# A nanobody against a Bacillota four helix bundle protein

The target was a four helix bundle protein from Bacillota.

Target sequence: MTDQLARAGTSVGANIHEAQYAQSKKDFIAKLEIALKESNETSCWLKLMYETKRIDLASYKYAEKLCGNIRRLLIASCKTAKENPQ

Starting nanobody, numbered sequentially along the chain: QVQLQESGGGLVQAGGSLRLSCAASGRISPDSPPAWFRQTPGKEREFVAAILQLFGIILYADSVKGRLTISRGNAKNTVSLQMNVLKPDDTAVYYCAAANDDDDDEYSYWGQGTQVTVSS

Structure prediction before any mutation:
């Protein structure tokens, strides 16, 4: 459970970082979509950790807020990239 | 309540530079400073740049990479957008945007915008 959360969080950061060095718009969008998928998976793991009492409510809310910040950014960036195909 | 104020827009010749600033007052997520968007008439606002502070992550729209630089300002909840090698296509109203603690997918607070006009 904890290892899966660490892997998901690391993957989100890695894919956002790699998107900045993408060689094509297609690759840029692909990296951001992977990061978005991983951020959704992180939210699932956070909920499970809270429901199994591995973390308290305050910690869960804080971590989920950070996930929300990432997800909101990725949604906005992907929308813009898809609307500018070149 | 969150209030956002953009500044630094103006008229500049192609190839020139401008530095935009956004100051936020009120309560926003400290880990997600205001993001930059822009809008040309008849189009939706498009994402330009943002910082995710805790993660040290900076994300730019593909169309502006290498020409624009976002950074934290000296004041709390302030971001700057350094715009170099400006092109006529960069002409737009530039907005900063923020979200409250409860918004997962949307930016809820928007500034009035600052006009950037790049002449050829």
């Amino acid at each position: 459970m904890t290892d899966q959360l660490a892997r998901a969080g690391t993957s989100v950061g890695a894919n956002i970082h790699e998107a900045q060095y993408a060689q094509s718009k297609k690759d840029f969008i692909a990296k951001l979509e992977i990061a978005l998928k991983e951020s959704n998976e992180t939210s699932c793991w956070l909920k499970l950790m809270y429901e199994t009492k591995r973390i308290d409510l305050a910690s869960y809310k804080y971590a989920e807020k950070l996930c929300g910040n990432i997800r909101r950014l990725l949604i906005a960036s992907c929308k813009t990239a898809k609307e500018n195909p070149q | 309540q969150v209030q956002l104020q953009e500044s630094g827009g103006g008229l500049v010749q192609a190839g020139g530079s401008l530095r935009l600033s956004c100051a936020a007052s009120g309560r926003i997520s400290p880990d997600s400073p205001p993001a930059w968007f822009r809008q040309t008439p008849g189009k939706e606002r498009e994402f330009v740049a943002a910082i995710l502070q805790l993660f040290g992550i900076i994300l730019y729209a593909d169309s502006v990479k290498g020409r624009l630089t976002i950074s934290r300002g000296n004041a709390k909840n302030t971001v700057s957008l350094q715009m170099n090698v400006l092109k006529p296509d960069d002409t737009a109203v530039y907005y900063c945007a923020a979200a409250n603690d409860d918004d997962d997918d949307e930016y809820s607070y928007w500034g009035q915008g600052t006009q950037v006009t790049v002449s050829s």

Every structure and effect described here came from a computational prediction, not from measurement.

## The Arg71 edge and the Phe28–Leu32 patch

Round 1 tried S32A+L52G+D105L, which came out about level with the starting design, so that remained the reference. Binder Leu105 packed against target Arg71 and Ile75, giving up the salt bridge from Asp105 to Arg71. Gly52 left target Ile70 and Leu73 nearly untouched, while Ala32 still rested on target Asn69. Either the lost interactions mattered little or the changes offset one another.

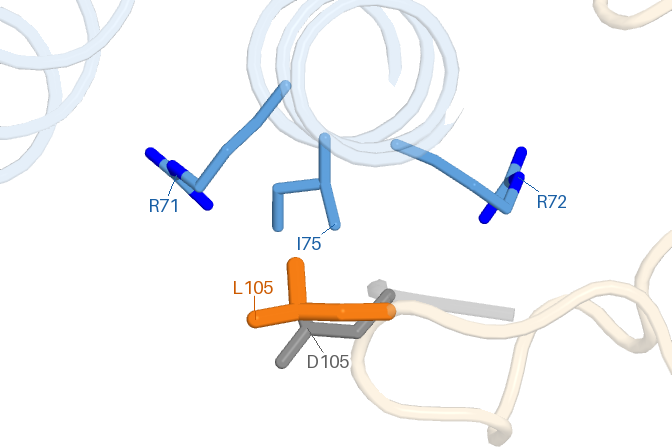
D105L beside target Arg71, Arg72 and Ile75, with the old side chain gray, the new one orange and target residues blue. Only one of the repeated predictions is pictured each time, with dashes for its possible hydrogen bonds; some don't hold up in repeat predictions, and the text doesn't count them.

In round 2, P30H+L59I+D103S gave a predicted loss. Binder Leu59 had packed against target Phe28, Leu32 and Leu73; the β-branched isoleucine exchanged Phe28 for Ile16 and Gln20. Ser103 lacked the backbone hydrogen bond that Asp103 had made to target Arg72. Either change could have been responsible, whereas position 30 had no lasting contact before or after.

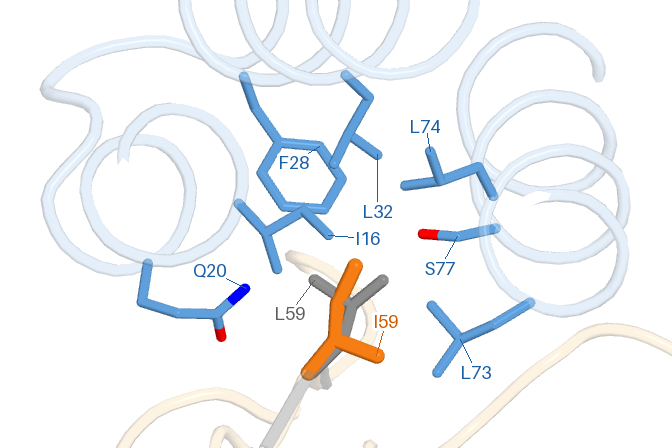
L59I among target Ile16, Gln20, Phe28, Leu32 and Leu73.

L59F+A99E+D105Y, in round 3, came out behind in the prediction. Binder Phe59 kept the leucine's partners and added target Ile16 and Ser77. Glu99 lay against target Arg72 without forming a salt bridge, and Tyr105 gave up the one to Arg71. The contacts offered no clear culprit.

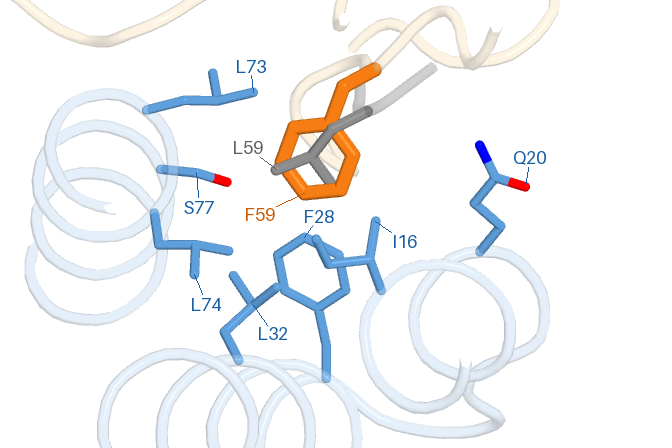
L59F with target Ile16, Phe28, Leu32, Leu73 and Ser77.

Round 4 combined L59A+D103Q+D105W, for a large predicted loss. The nanobody could no longer be placed reliably, so its new contacts were unknown. Alanine may have left the hydrophobic patch at target Phe28 and Leu32 underfilled, although the two CDR3 mutations could also have contributed.

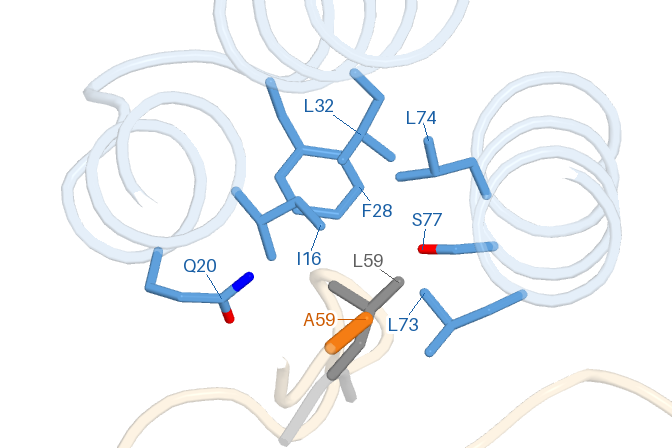
L59A and target Phe28, Leu32 and Leu73.

## The helix face from Tyr62 to Leu73

For D31W+D103W+E106Y, in round 5, the predicted effect was strongly negative. Binder Trp31 added target Tyr62 to the existing Leu66 contact. Trp103 lay against target Glu64 and lost the backbone hydrogen bond to Arg72, which Tyr106, like the glutamate before it, only grazed. Replacing three acids with bulky aromatics perhaps suited this lysine- and arginine-bearing helix poorly.

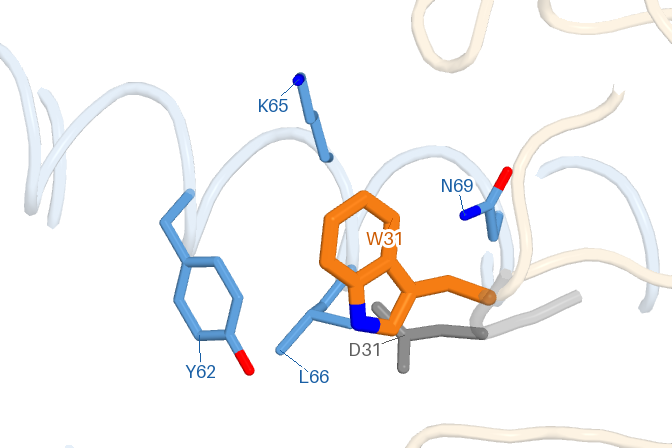
D31W near target Tyr62, Lys65, Leu66 and Asn69.

Round 6 introduced L52I+D103E+D105E, which came out ahead in the prediction and became the reference. Binder Ile52 kept target Ile70 and Leu73, Glu103 kept the backbone hydrogen bond to Arg72, and Leu59 gained Ser77. Glu105 touched target Ile75 but no longer paired with Arg71, suggesting that this salt bridge was dispensable. All three mutations preserved charge or hydrophobicity, and the contacts did not reveal the source of the gain.

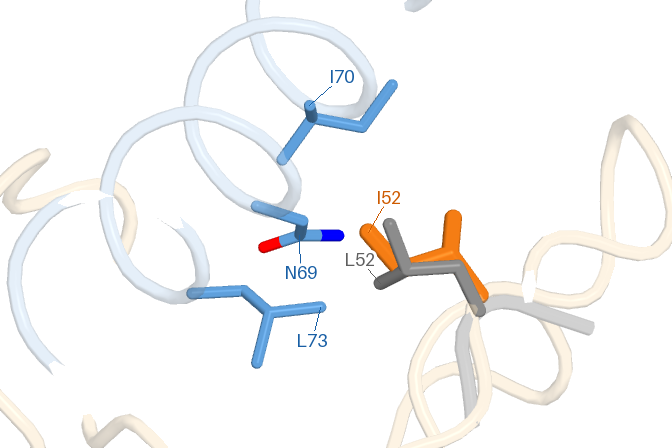
L52I beside target Asn69, Ile70 and Leu73.

I52Q+E106D+S108D, made on that new reference in round 7, was expected to reduce affinity. Binder Gln52 held target Ile70 but let go of Leu73, and Leu59 lost target Phe28. Neither new aspartate engaged the target appreciably. A polar amide facing aliphatic side chains was a plausible cost.

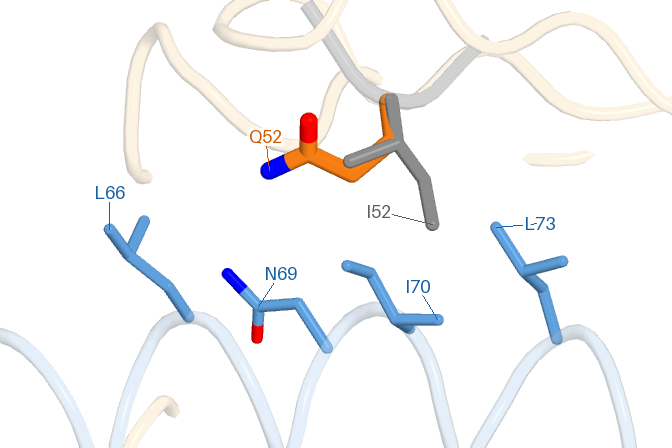
I52Q with target Leu66, Asn69, Ile70 and Leu73.

In round 8, L54I+I58P+Y107N fell far behind in the prediction. No dependable binding arrangement emerged. In the reference, binder Leu54 had rested on target Leu66 and Tyr107 on Arg72, while Ile58 only brushed Gln20. Proline may have distorted the CDR2 backbone, and asparagine removed an aromatic surface, but these effects could not be separated.

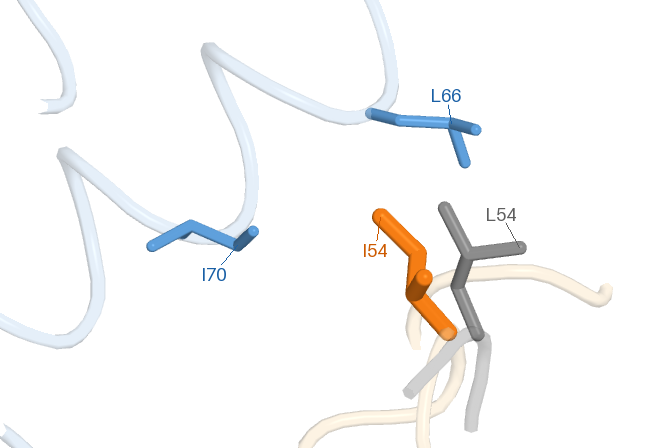
L54I near target Leu66 and Ile70, with the variant laid onto the earlier design's pose.

Round 9, D31G+E106D+Y107R, was expected to hurt severely. The complex was again too uncertain to interpret. Glycine removed the side chain of binder Asp31, a residue that had hydrogen-bonded to target Tyr62 and touched Leu66. Arg107 put a positive charge where tyrosine had met target Arg72, so repulsion was another possibility.

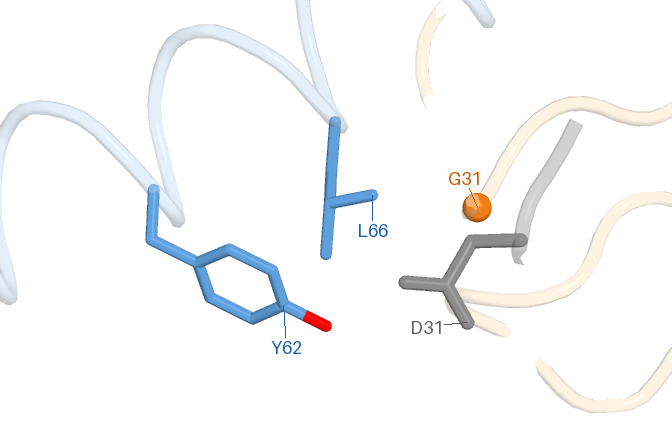
D31G and target Tyr62 and Leu66.

With L54Y+D102N+Y107F, round 10 produced a predicted gain, and all three mutations were carried forward. Binder Phe107 kept target Arg72 and also reached Leu73, a reasonable partner for a ring without its hydroxyl. Tyr54 stayed on target Leu66, and Asn102 now skimmed Arg72. The gain, which no single mutation could claim, came despite binder Ile52 losing Leu73 and Leu59 losing Phe28.

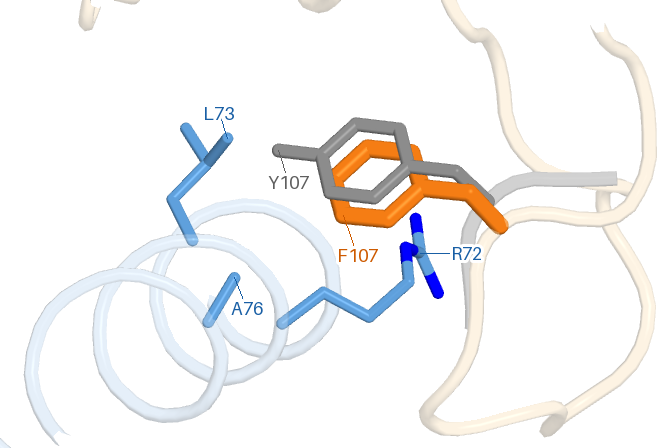
Y107F beside target Arg72, Leu73 and Ala76.

## The surface spanning Gly13, Asn69 and Ile70

Round 11 tested I28L+D31W+F55L, and the predicted effect was negative. Binder Phe55 had bridged two target helices, touching Val12 and Gly13 on one and Ile70 on the other; the smaller leucine reached only Ile70. Trp31 still hydrogen-bonded to target Tyr62 but left Leu66, and binder Asp101 lost its salt bridge to target Lys65. Position 28 stayed out of the interface.

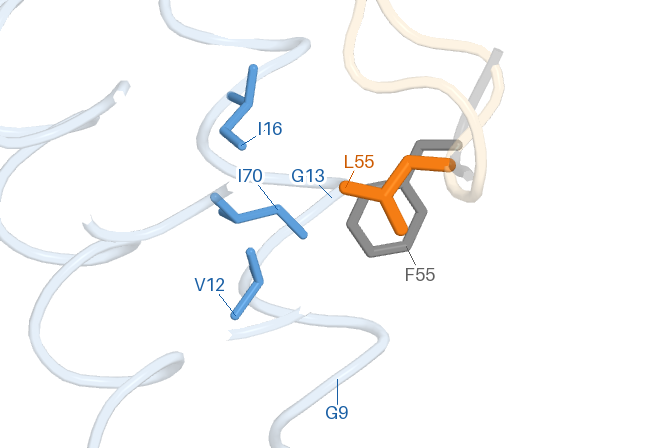
F55L with target Val12, Gly13 and Ile70.

P33V+I52Q+F55L brought a large predicted loss in round 12. Binder Ile52 had packed against target Ile16 and Ile70, whereas glutamine made only glancing contacts, and Leu55 again missed Val12 and Gly13. Binder Tyr60 also lost its backbone hydrogen bond to Gln20. New packing by Val33 on target Asn69 and Leu73 apparently could not compensate for the thinned hydrophobic surface of CDR2.

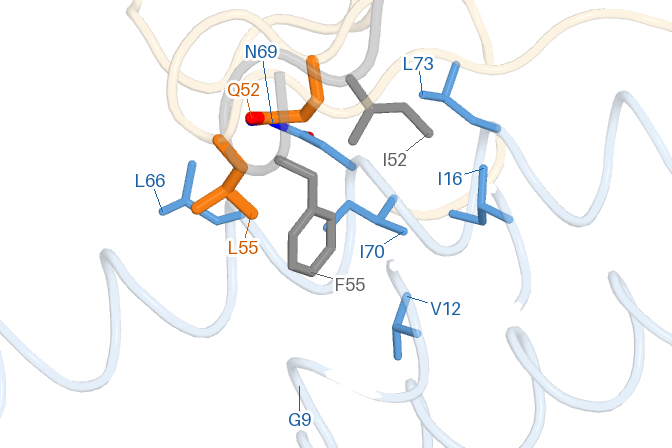
F55L and I52Q among target Val12, Ile16, Leu66, Asn69 and Ile70.

In round 13, S32K+F55Y+A99L was expected to hurt. Binder Tyr55 kept the phenylalanine's contacts and added a hydrogen bond to the backbone of target Gly9. However, Lys32 lost the serine's hydrogen bond to target Asn69, and position 99 shifted from Arg72 to Asn69. Binder Glu106 gained a salt bridge with Arg72 while Asp101 lost its own with target Lys65. The long, positive lysine was one suspect.

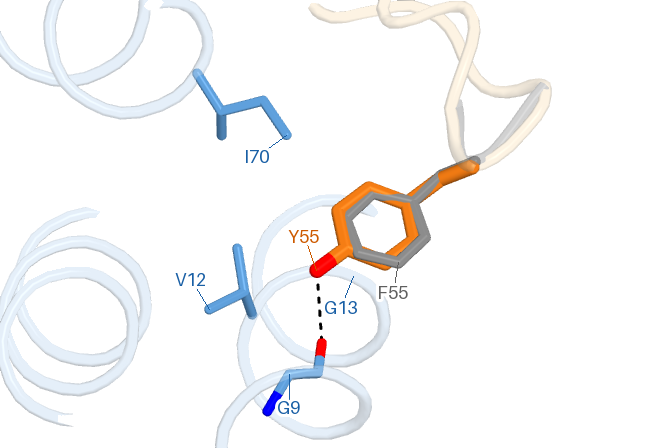
F55Y beside target Gly9, Val12, Gly13 and Ile70.

Round 14 made I57L+A99L+S108D, which was expected to enhance affinity and became the reference. Binder Leu57 extended from target Ile16 to Gly13 and His17. Asp108 formed a salt bridge with target Arg72, where serine had made no stable contact. Leu99 packed against Arg72 and made a backbone hydrogen bond to Asn69, while binder Asn100 made another to Arg72. In exchange, Phe107 left Arg72, Leu59 left Leu73, and the Asp101 salt bridge disappeared. A99L and S108D had each appeared in a losing combination, so their value either depended on context or had been masked.

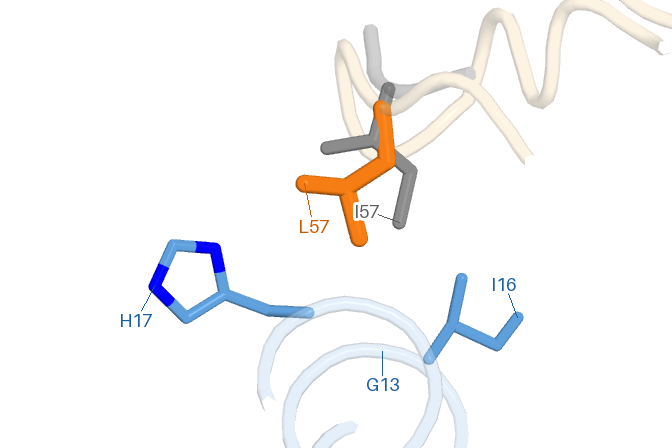
I57L with target Gly13, Ile16 and His17.

D31H+Y54P+F55L, in round 15, came out far behind in the prediction. Binder His31 touched target Leu66 but lacked the hydrogen bond to Tyr62. Pro54 scarcely reached Leu66, Leu55 made no lasting contact, and Leu57 lost target Ile16 and His17. Removing two adjacent aromatics while constraining the backbone probably unseated the tip of CDR2.

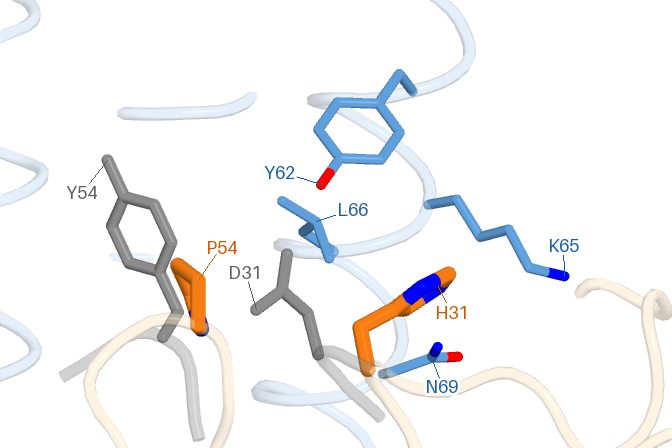
D31H and Y54P near target Tyr62, Lys65, Leu66 and Asn69.

For round 16, S32N+A50Y+L99F, the predicted loss was large. Binder Asn32 kept the hydrogen bond to target Asn69 without the packing, and Tyr50 stayed on Leu73. Phe99 touched target Asn69, Arg72 and Leu73, but the backbone hydrogen bonds from positions 99 and 100 vanished, as did the bond from binder Glu46 to target Asn84. Three larger side chains may have crowded the helix.

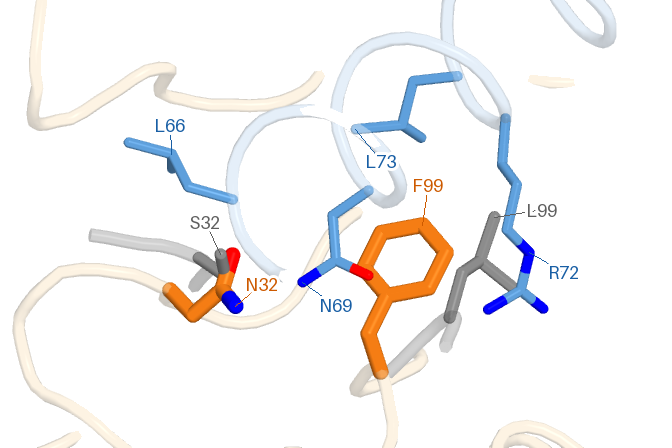
L99F and S32N beside target Leu66, Asn69, Arg72 and Leu73.

## The interface as a whole

The best design came from round 14 and stood far ahead of the start in the prediction. It carried L52I+L54Y+I57L+A99L+D102N+D103E+D105E+Y107F+S108D.

Its sequence: QVQLQESGGGLVQAGGSLRLSCAASGRISPDSPPAWFRQTPGKEREFVAAIIQYFGLILYADSVKGRLTISRGNAKNTVSLQMNVLKPDDTAVYYCAALNDNEDEEFDYWGQGTQVTVSS

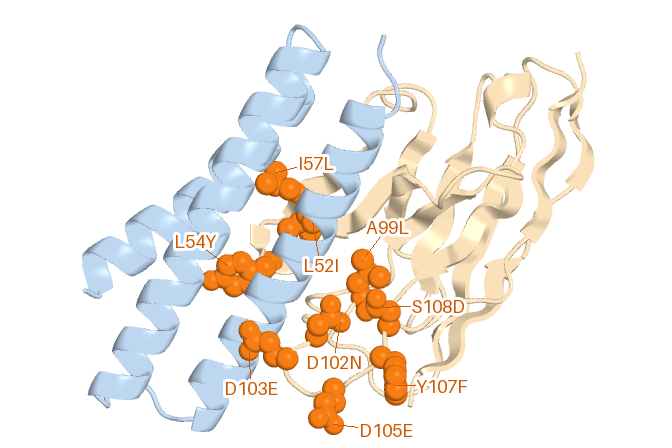
The whole final complex, with the target pale blue, the binder pale orange and side chains that differ from the start as orange spheres.

Because mutations always came in groups, preferences at single positions remained inferences. The predictions favored a hydrophobic CDR2: Ile52 against target Ile16 and Ile70, Tyr54 on Leu66, Phe55 across Val12, Gly13 and Ile70, Leu57 along Gly13, Ile16 and His17, and Leu59 on Leu32 and Ser77. The unmutated framework also contributed, with binder Phe37 and Phe47 on target Ala76 and Glu44 paired with Lys79.

Around that core, they favored small polar residues at binder positions 31 and 32 for hydrogen bonds to target Tyr62 and Asn69. In CDR3 they favored leucine at 99, backbone bonds from 99 and 100 to target Asn69 and Arg72, an aromatic ring at 107, and acids at 106 and 108 to meet target Lys65 and Arg72.

They disfavored combinations with proline in CDR2, glutamine at 52, or replacement of binder Asp31, Phe55 or Leu59. The same held for positive charge at 32 or 107, and for bulky rings at 50 and 99 together.